A binder for this site on the DUF1659 domain-containing protein from Phascolarctobacterium faces a mixed surface. A helical stretch presents alanines and leucines, which offer little beyond nonpolar contact, while a neighboring strand offers backbone hydrogen bonds. Lysines and glutamates border both, so covering the nonpolar patch also means accommodating charge.

Target sequence: MAAAKTVLSQTMSINVEDGFDGEGTAQTKAHTYSGIKKDAGADELVKAGTALGSLMENEVVNIVVTEKAEVAEGE

Starting nanobody: EVQLVESGGGTVQPGGSLRLSCEVSGTDFGIIVAGWDRQAPGKQRELVATINDEGKTHYADSVKGRFAISRDKDKNTVYLEMNNLKPEDTAVYYCDVFYRNLIRGELELSWGQGTQVTVSS

Predicted starting complex, target first:
């Protein structure tokens, strides 16, 4: 019987610029939105993340999505 | 679960004005951020304006000073006032909302079917 992976939830982090450390290395800060609908597709996530990012004071570096999933035997 | 209906589009001459409306309907939701996108024939959809639940706004450079986004929380309606319209503003305009479903606690995005704006001489 085939194993299955089932997405339980998604979390979206909007990473913004957060200055530099003492070595001159660029730092980022995450603005995190948990509980995103588990079947939200990439187009939806990019739209939501871009809209939210447009209102943030610091420049957006990227948008990262983390999926929480359960794995189990198919039967 | 949330439905959006855009209206207010139409055909105007250059320099004209239009006010787009986006009525958001559904039960037990809270809007986090709303916005308007547009898509011209043969072009990718682009962000036009956004507004959050604190009233902070952002505009694309191409529309700054000419367009104004606002919302009426009592009517769950998002507006886009478009002034000094130009032929390059011709596009289908879509309303988007990122919202919390208050029953399930989930964050969701919805958008409408679009409303046509045509600016022609």
């Amino acid at each position: 019987m085939a194993a299955a992976k089932t997405v339980l939830s998604q979390t979206m982090s909007i990473n913004v610029e957060d200055g530099f450390d003492g070595e001159g290395t660029a730092q980022t800060k995450a603005h995190t939105y948990s509980g995103i609908k588990k079947d939200a597709g990439a187009d939806e996530l990019v739209k939501a993340g871009t809209a939210l990012g447009s209102l943030m004071e610091n420049e957006v570096v990227n948008i990262v999505v983390t999926e929480k999933a359960e794995v189990a035997e198919g039967e | 679960e949330v439905q959006l209906v855009e209206s207010g589009g139409g055909t105007v001459q250059p320099g004209g004005s239009l006010r787009l409306s986006c009525e958001v309907s559904g039960t037990d939701f809270g809007i986090i951020v709303a916005g308007w996108d547009r898509q011209a024939p043969g072009k990718q959809r682009e962000l036009v304006a956004t507004i959050n639940d604190e009233g902070k706004t952002h505009y694309a450079d191409s529309v700054k000073g000419r367009f104004a986004i606002s919302r009426d929380k009592d009517k769950n309606t998002v507006y886009l006032e478009m002034n000094n319209l130009k032929p390059e503003d011709t596009a289908v305009y879509y309303c988007d909302v990122f919202y919390r479903n208050l029953i399930r606690g989930e964050l969701e995005l919805s958008w409408g079917q679009g409303t046509q704006v045509t600016v022609s001489s």

Residues are numbered sequentially along each chain, not by an antibody scheme, and mutations always refer to the binder. All structures and changes in binding are computed predictions, unconfirmed by experiment.

The starting design, which serves as the current lead, meets the target helix with V33 of CDR1, much of CDR2 and F98 of CDR3. Its L107 pairs with the target strand, and its D37 and D96 form salt bridges with target K47.

The first variant is G30S/N52S. Binder G30 has no steady contact, and N52 rests against target L55. The pair is predicted to be neutral. S30 stays off the target and S52 only grazes L55, but binder V33 now reaches that leucine, which may offset the shorter side chain.

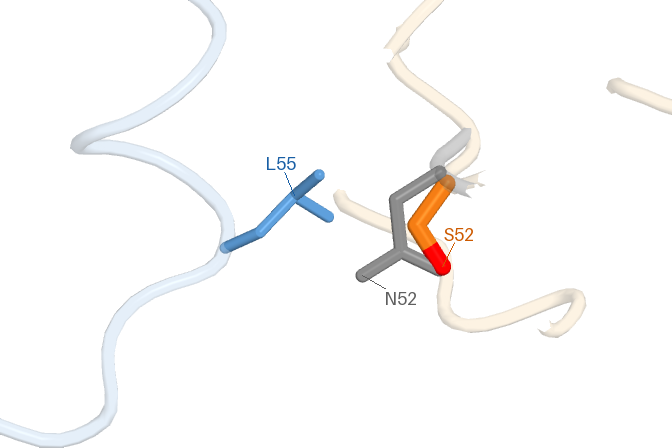
N52S beside target L55, with the old side chain in gray, the new one in orange and the target in blue. In every panel, a dashed line is a polar contact in that particular model; the discussion ignores those that don't recur across predictions.

F98M/G105N/E106Y/E108W alters CDR3, where F98 sits on target A48 and L52, G105 brushes target G35, and both glutamates lie against target K37. Predicted binding is much weaker, and no reliable pose emerges. Removing an aromatic ring from the helix and the acids from beside a lysine could each be costly.

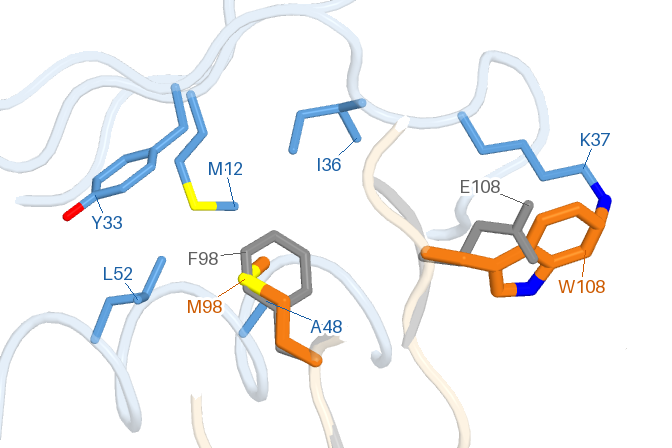
F98M and E108W with target M12, Y33, I36, K37, A48 and L52.

K56G/D96V/E106Y/L107I spans the site. K56 hydrogen-bonds to the backbone of target L55, D96 pairs with target K47, and E106 touches target K37. L107 contacts target Y33 and I36 while its backbone bonds to target G35 and K37. The variant scores far below the current lead and cannot be placed with confidence. With several interactions at risk together, no single mutation can be blamed.

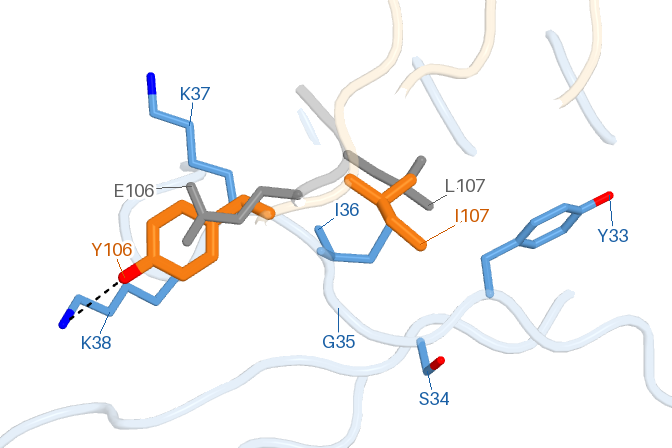
L107I and E106Y with target residues Y33 through K38.

In I32W/V33M/N52W/E106L, the outgoing I32 skims target L52, V33 covers target A51 and L52, N52 meets target L55, and E106 meets target K37. The set is computed to be strongly unfavorable. Its pose is uncertain, but the larger side chains facing the helix may simply lack room.

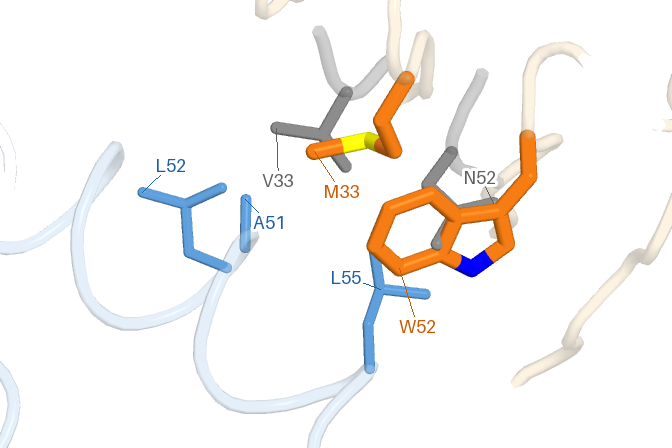
V33M and N52W with target A51, L52 and L55.

K56Y/L107I replaces the lysine that caps the backbone of target L55 and the leucine on the target strand. This is expected to hurt, and the model settles on no clear pose. Tyrosine lacks the lysine's flexible, charged donor, while isoleucine branches closer to the paired backbone, so either could be responsible.

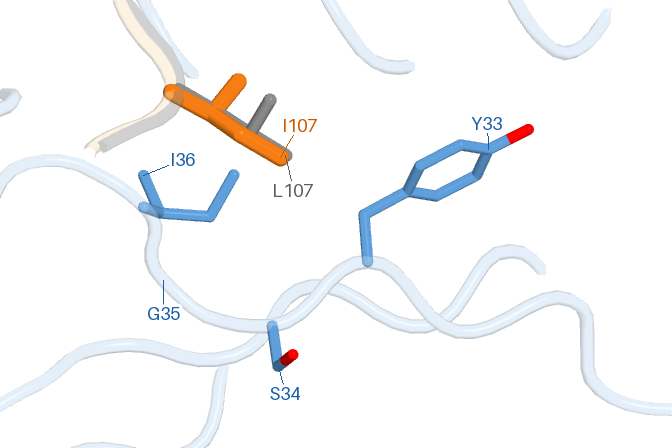
L107I with target Y33, S34, G35 and I36.

I51F/N52W changes adjacent CDR2 residues, of which I51 has only marginal contact with target L55 and N52 leans on it. Predicted binding falls sharply, with no dependable pose. N52W has now appeared in two heavy losses, which suggests crowding, although it is not tested alone.

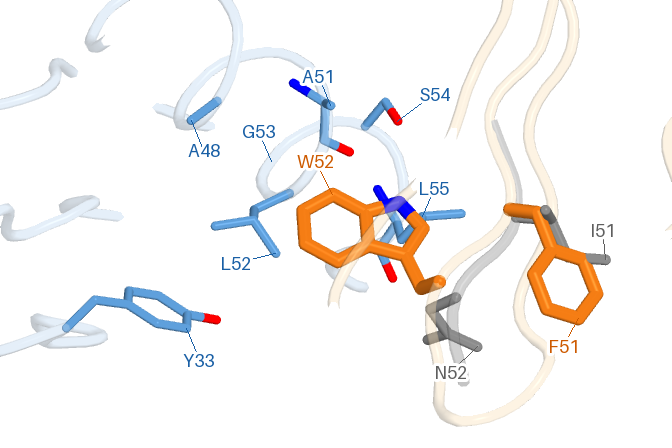
N52W and I51F laid onto the earlier design's pose, with target Y33, A48 and A51 through L55.

Next comes I32V/G105R/E106Q/L107F. I32 and G105 lightly touch target L52 and G35, respectively, E106 lies on target K37, and L107 holds the strand pairing. The variant scores level with the current lead. F107 keeps the backbone bonds and adds target S34 to its contacts, and binder F98 gains target Y33. V32 and Q106 behave like their predecessors, while R105 makes no lasting contact. Position 107 apparently has room for a ring, and the charge at 106 seems dispensable here.

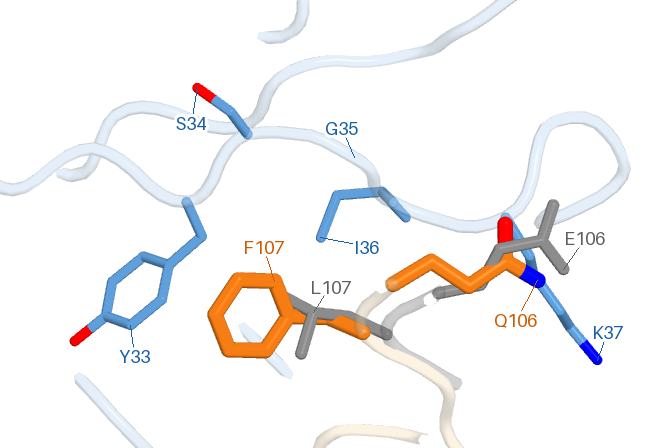
L107F and E106Q with target residues Y33 through K37.

H58S/F98W shrinks the residue on target S54 and enlarges the one on target A48 and L52. The combination is predicted to be deleterious. No trustworthy pose shows why, though serine may cover too little and an indole may fit the helix poorly.

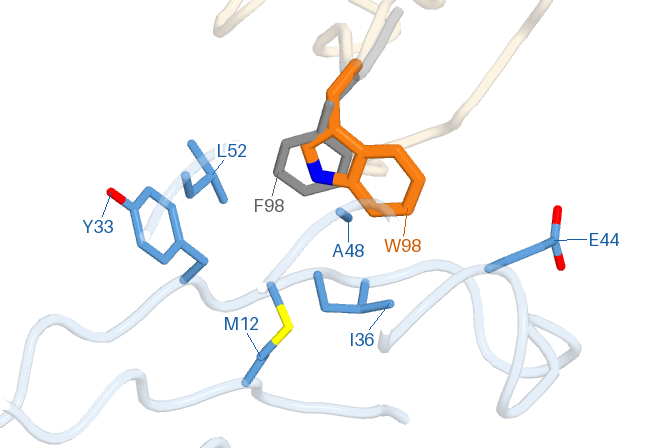
F98W with target M12, Y33, I36, E44, A48 and L52.

I32L/H58P/F98Y/L109F changes the light contact of I32 with target L52, along with H58 on target S54, F98 on target A48 and L52, and L109 on target E44 and K47. Predicted binding is weaker. L32 and Y98 both leave target L52, with Y98 shifting to A51. P58 touches target S54 and L55, and F109 spreads over target I36, K37, A40, E44 and A48 but leaves K47. Binder K56 also gains a salt bridge to target E57. The new contacts may not repay the poorer coverage of the target's L52.

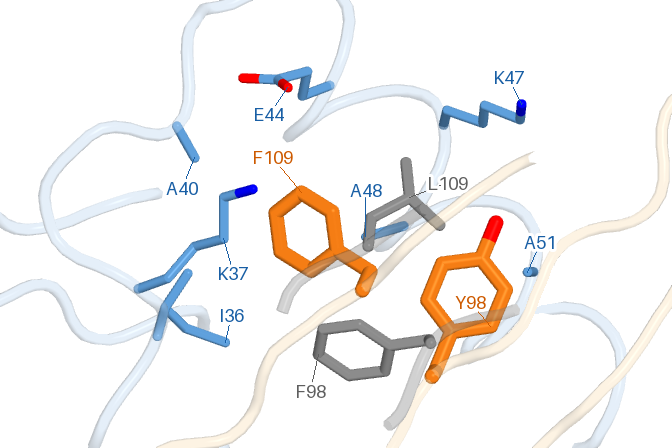
L109F and F98Y with target I36, K37, A40, E44, K47, A48 and A51.

E106D/E108D shortens the acids lying against target K37. The effect is computed to be neutral. Both aspartates keep that contact, and D108 forms a salt bridge with the lysine but also approaches target E44, so attraction and repulsion may cancel.

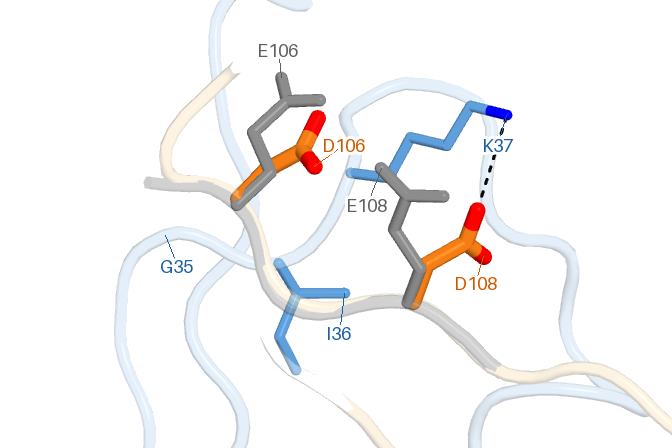
E106D and E108D with target G35, I36 and K37.

I32V/N52Y/F98Y/L109T acts along the target helix, where I32 grazes L52, N52 touches L55, F98 covers A48 and L52, and L109 meets E44 and K47. The variant is expected to hurt badly and yields no convincing pose. I32V was tolerated earlier, so suspicion falls on the ring at 52, the hydroxyl at 98 or the smaller residue at 109.

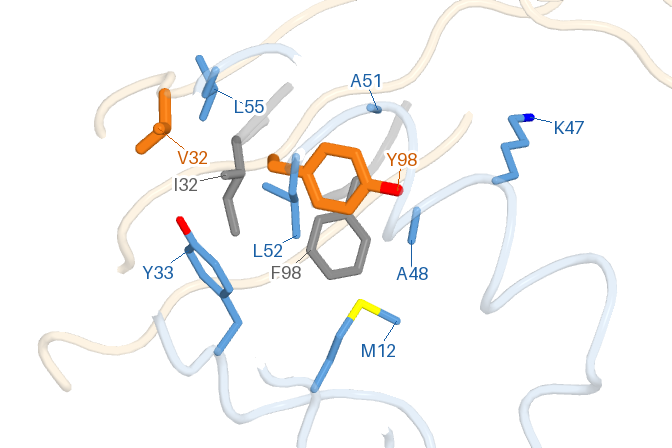
F98Y and I32V with target M12, Y33, K47, A48, A51, L52 and L55.

T50F/N52V makes CDR2 more hydrophobic. Binder T50 contacts target A51 and L55 and hydrogen-bonds to target S54, while N52 adjoins L55. The pair scores below the current lead, with its placement unresolved. Phenylalanine cannot make the threonine's side-chain hydrogen bond and may be too large for this spot.

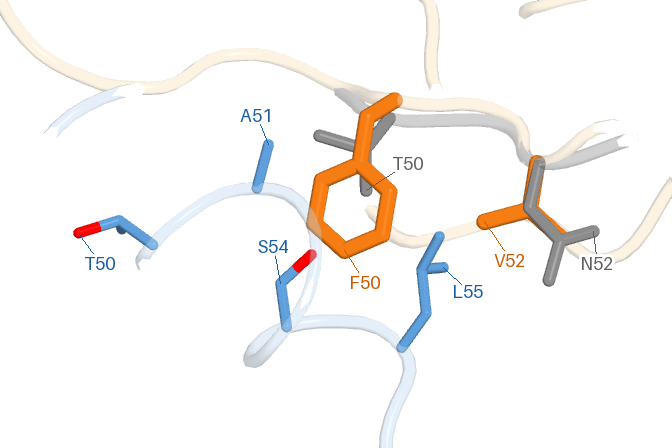
T50F and N52V laid onto the earlier design's pose, with target T50, A51, S54 and L55.

N101D/L109Y changes an asparagine with no steady contact and the leucine on target E44 and K47. It is predicted to be beneficial and becomes the current lead. Y109 keeps those partners and adds target A48, while D101 stays off the target. Binder E108 gains a salt bridge to target K37 and binder V33 reaches target L55, although binder D37 and D96 lose their bridges to target K47. Tyrosine is the likelier contributor, since a ring with a polar tip suits an alanine flanked by charges, but it is not isolated from N101D.

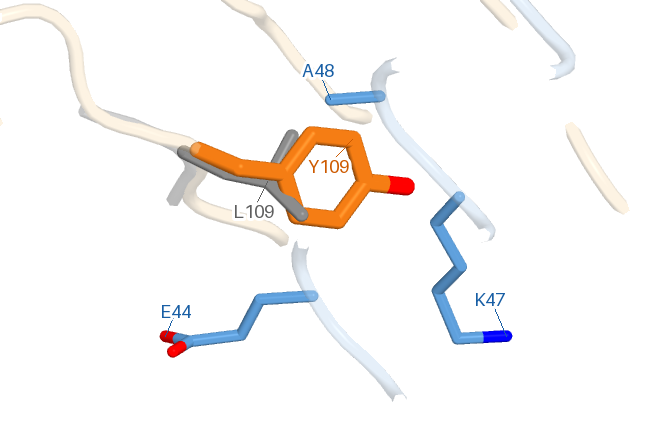
L109Y with target E44, K47 and A48.

G30S/H58Y/L102Y/E106D is built on that design. G30 and L102 have no stable contacts, H58 lies on target S54 and bonds to its backbone, and E106 touches target K37. Predicted binding is stronger, so the current lead takes on all four mutations. Y58 stays on S54 without the hydrogen bond, D106 stays on K37, and S30 and Y102 remain off the target. Binder V33 and T50 lose target L55, and the E108 salt bridge disappears. These contacts do not explain the gain.

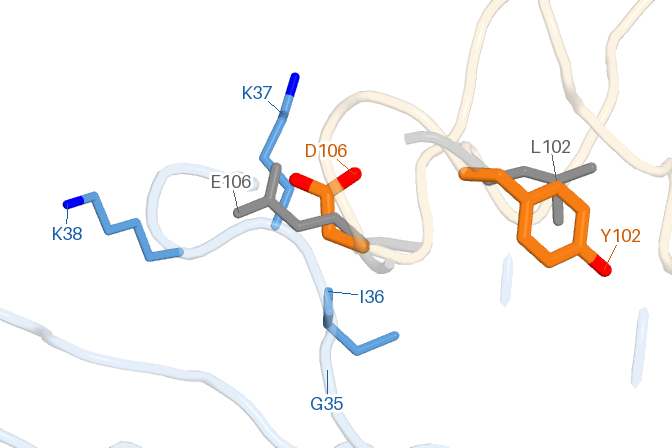
E106D and L102Y with target G35, I36, K37 and K38.

T50Y/N52E/D106L/L107A replaces T50 on target A51 and S54, N52 on target L55, D106 on target K37, and L107 on target Y33, G35 and I36. The result is computed to be highly unfavorable. E52 and L106 keep their partners, but Y50 loses the hydrogen bond to S54 and binder Y109 leaves target E44. A107 retains the backbone bonds without any of the leucine's packing, which suggests that strand pairing needs side-chain support, though the other mutations may share the cost.

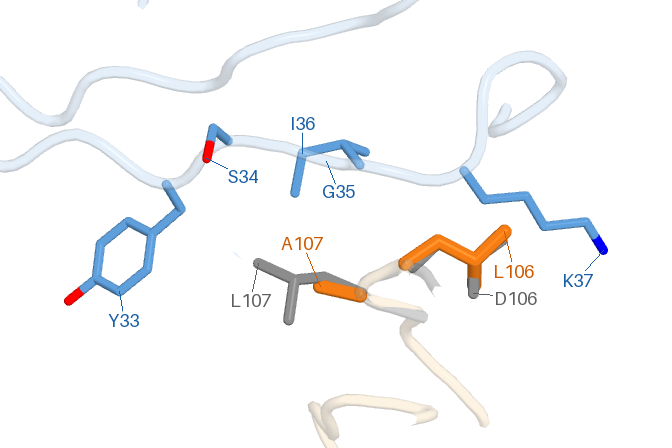
L107A and D106L with target residues Y33 through K37.

Y58H/R104E restores histidine where Y58 rests on target S54 and reverses the charge of R104, which just reaches target K37. Predicted binding is essentially unchanged, and the current lead stands. H58 recovers the backbone hydrogen bond, binder L47 gains target T50, and E104 makes no steady contact. Either ring seems acceptable at 58, so H58Y is unlikely to account for the earlier gain by itself.

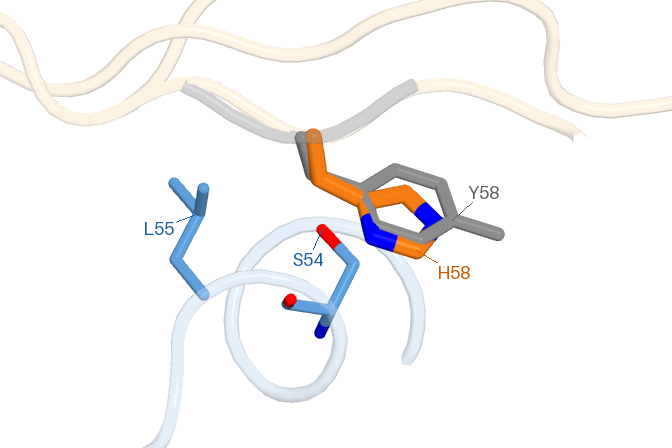
Y58H with target S54 and L55.

The best design overall carries G30S/H58Y/N101D/L102Y/E106D/L109Y. It scores far above the start in predicted binding, and its modelled interface is moderately confident.

Final nanobody: EVQLVESGGGTVQPGGSLRLSCEVSGTDFSIIVAGWDRQAPGKQRELVATINDEGKTYYADSVKGRFAISRDKDKNTVYLEMNNLKPEDTAVYYCDVFYRDYIRGDLEYSWGQGTQVTVSS

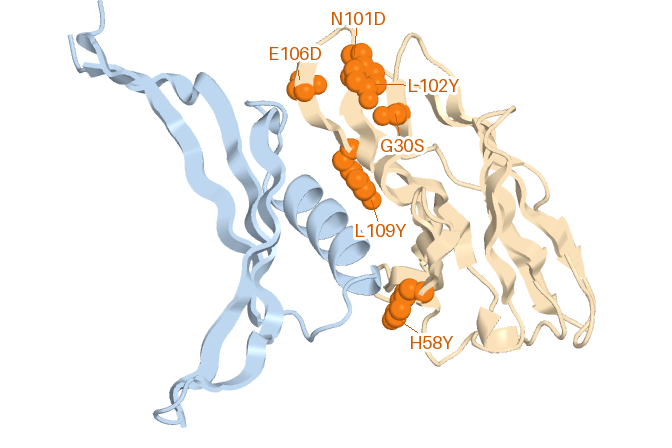
The final complex, with the target in pale blue, the binder in pale orange and the side chains that differ from the start as orange spheres.

For this target, the predictions favor a CDR3 that pairs its backbone with target G35 and K37 and supplies leucine or phenylalanine at 107 to cover target Y33 and I36. They favor keeping binder F98 over target A48 and L52, with tyrosine at 109 across target E44, K47 and A48. Beside target K37, glutamate or aspartate serves at 106 and 108, and glutamine is tolerated at 106. The salt bridges to target K47 appear expendable.

Near target A51, S54 and L55, the preference is for compact side chains: valine at binder position 33, hydrogen-bonding threonine at 50, and asparagine or serine at 52. Lysine at 56 and histidine or tyrosine at 58 complete that edge. The choices to avoid are aromatic rings at 50 or 52, replacements for F98 or K56, and alanine or isoleucine at 107, with the caveat that each was tested only alongside other mutations.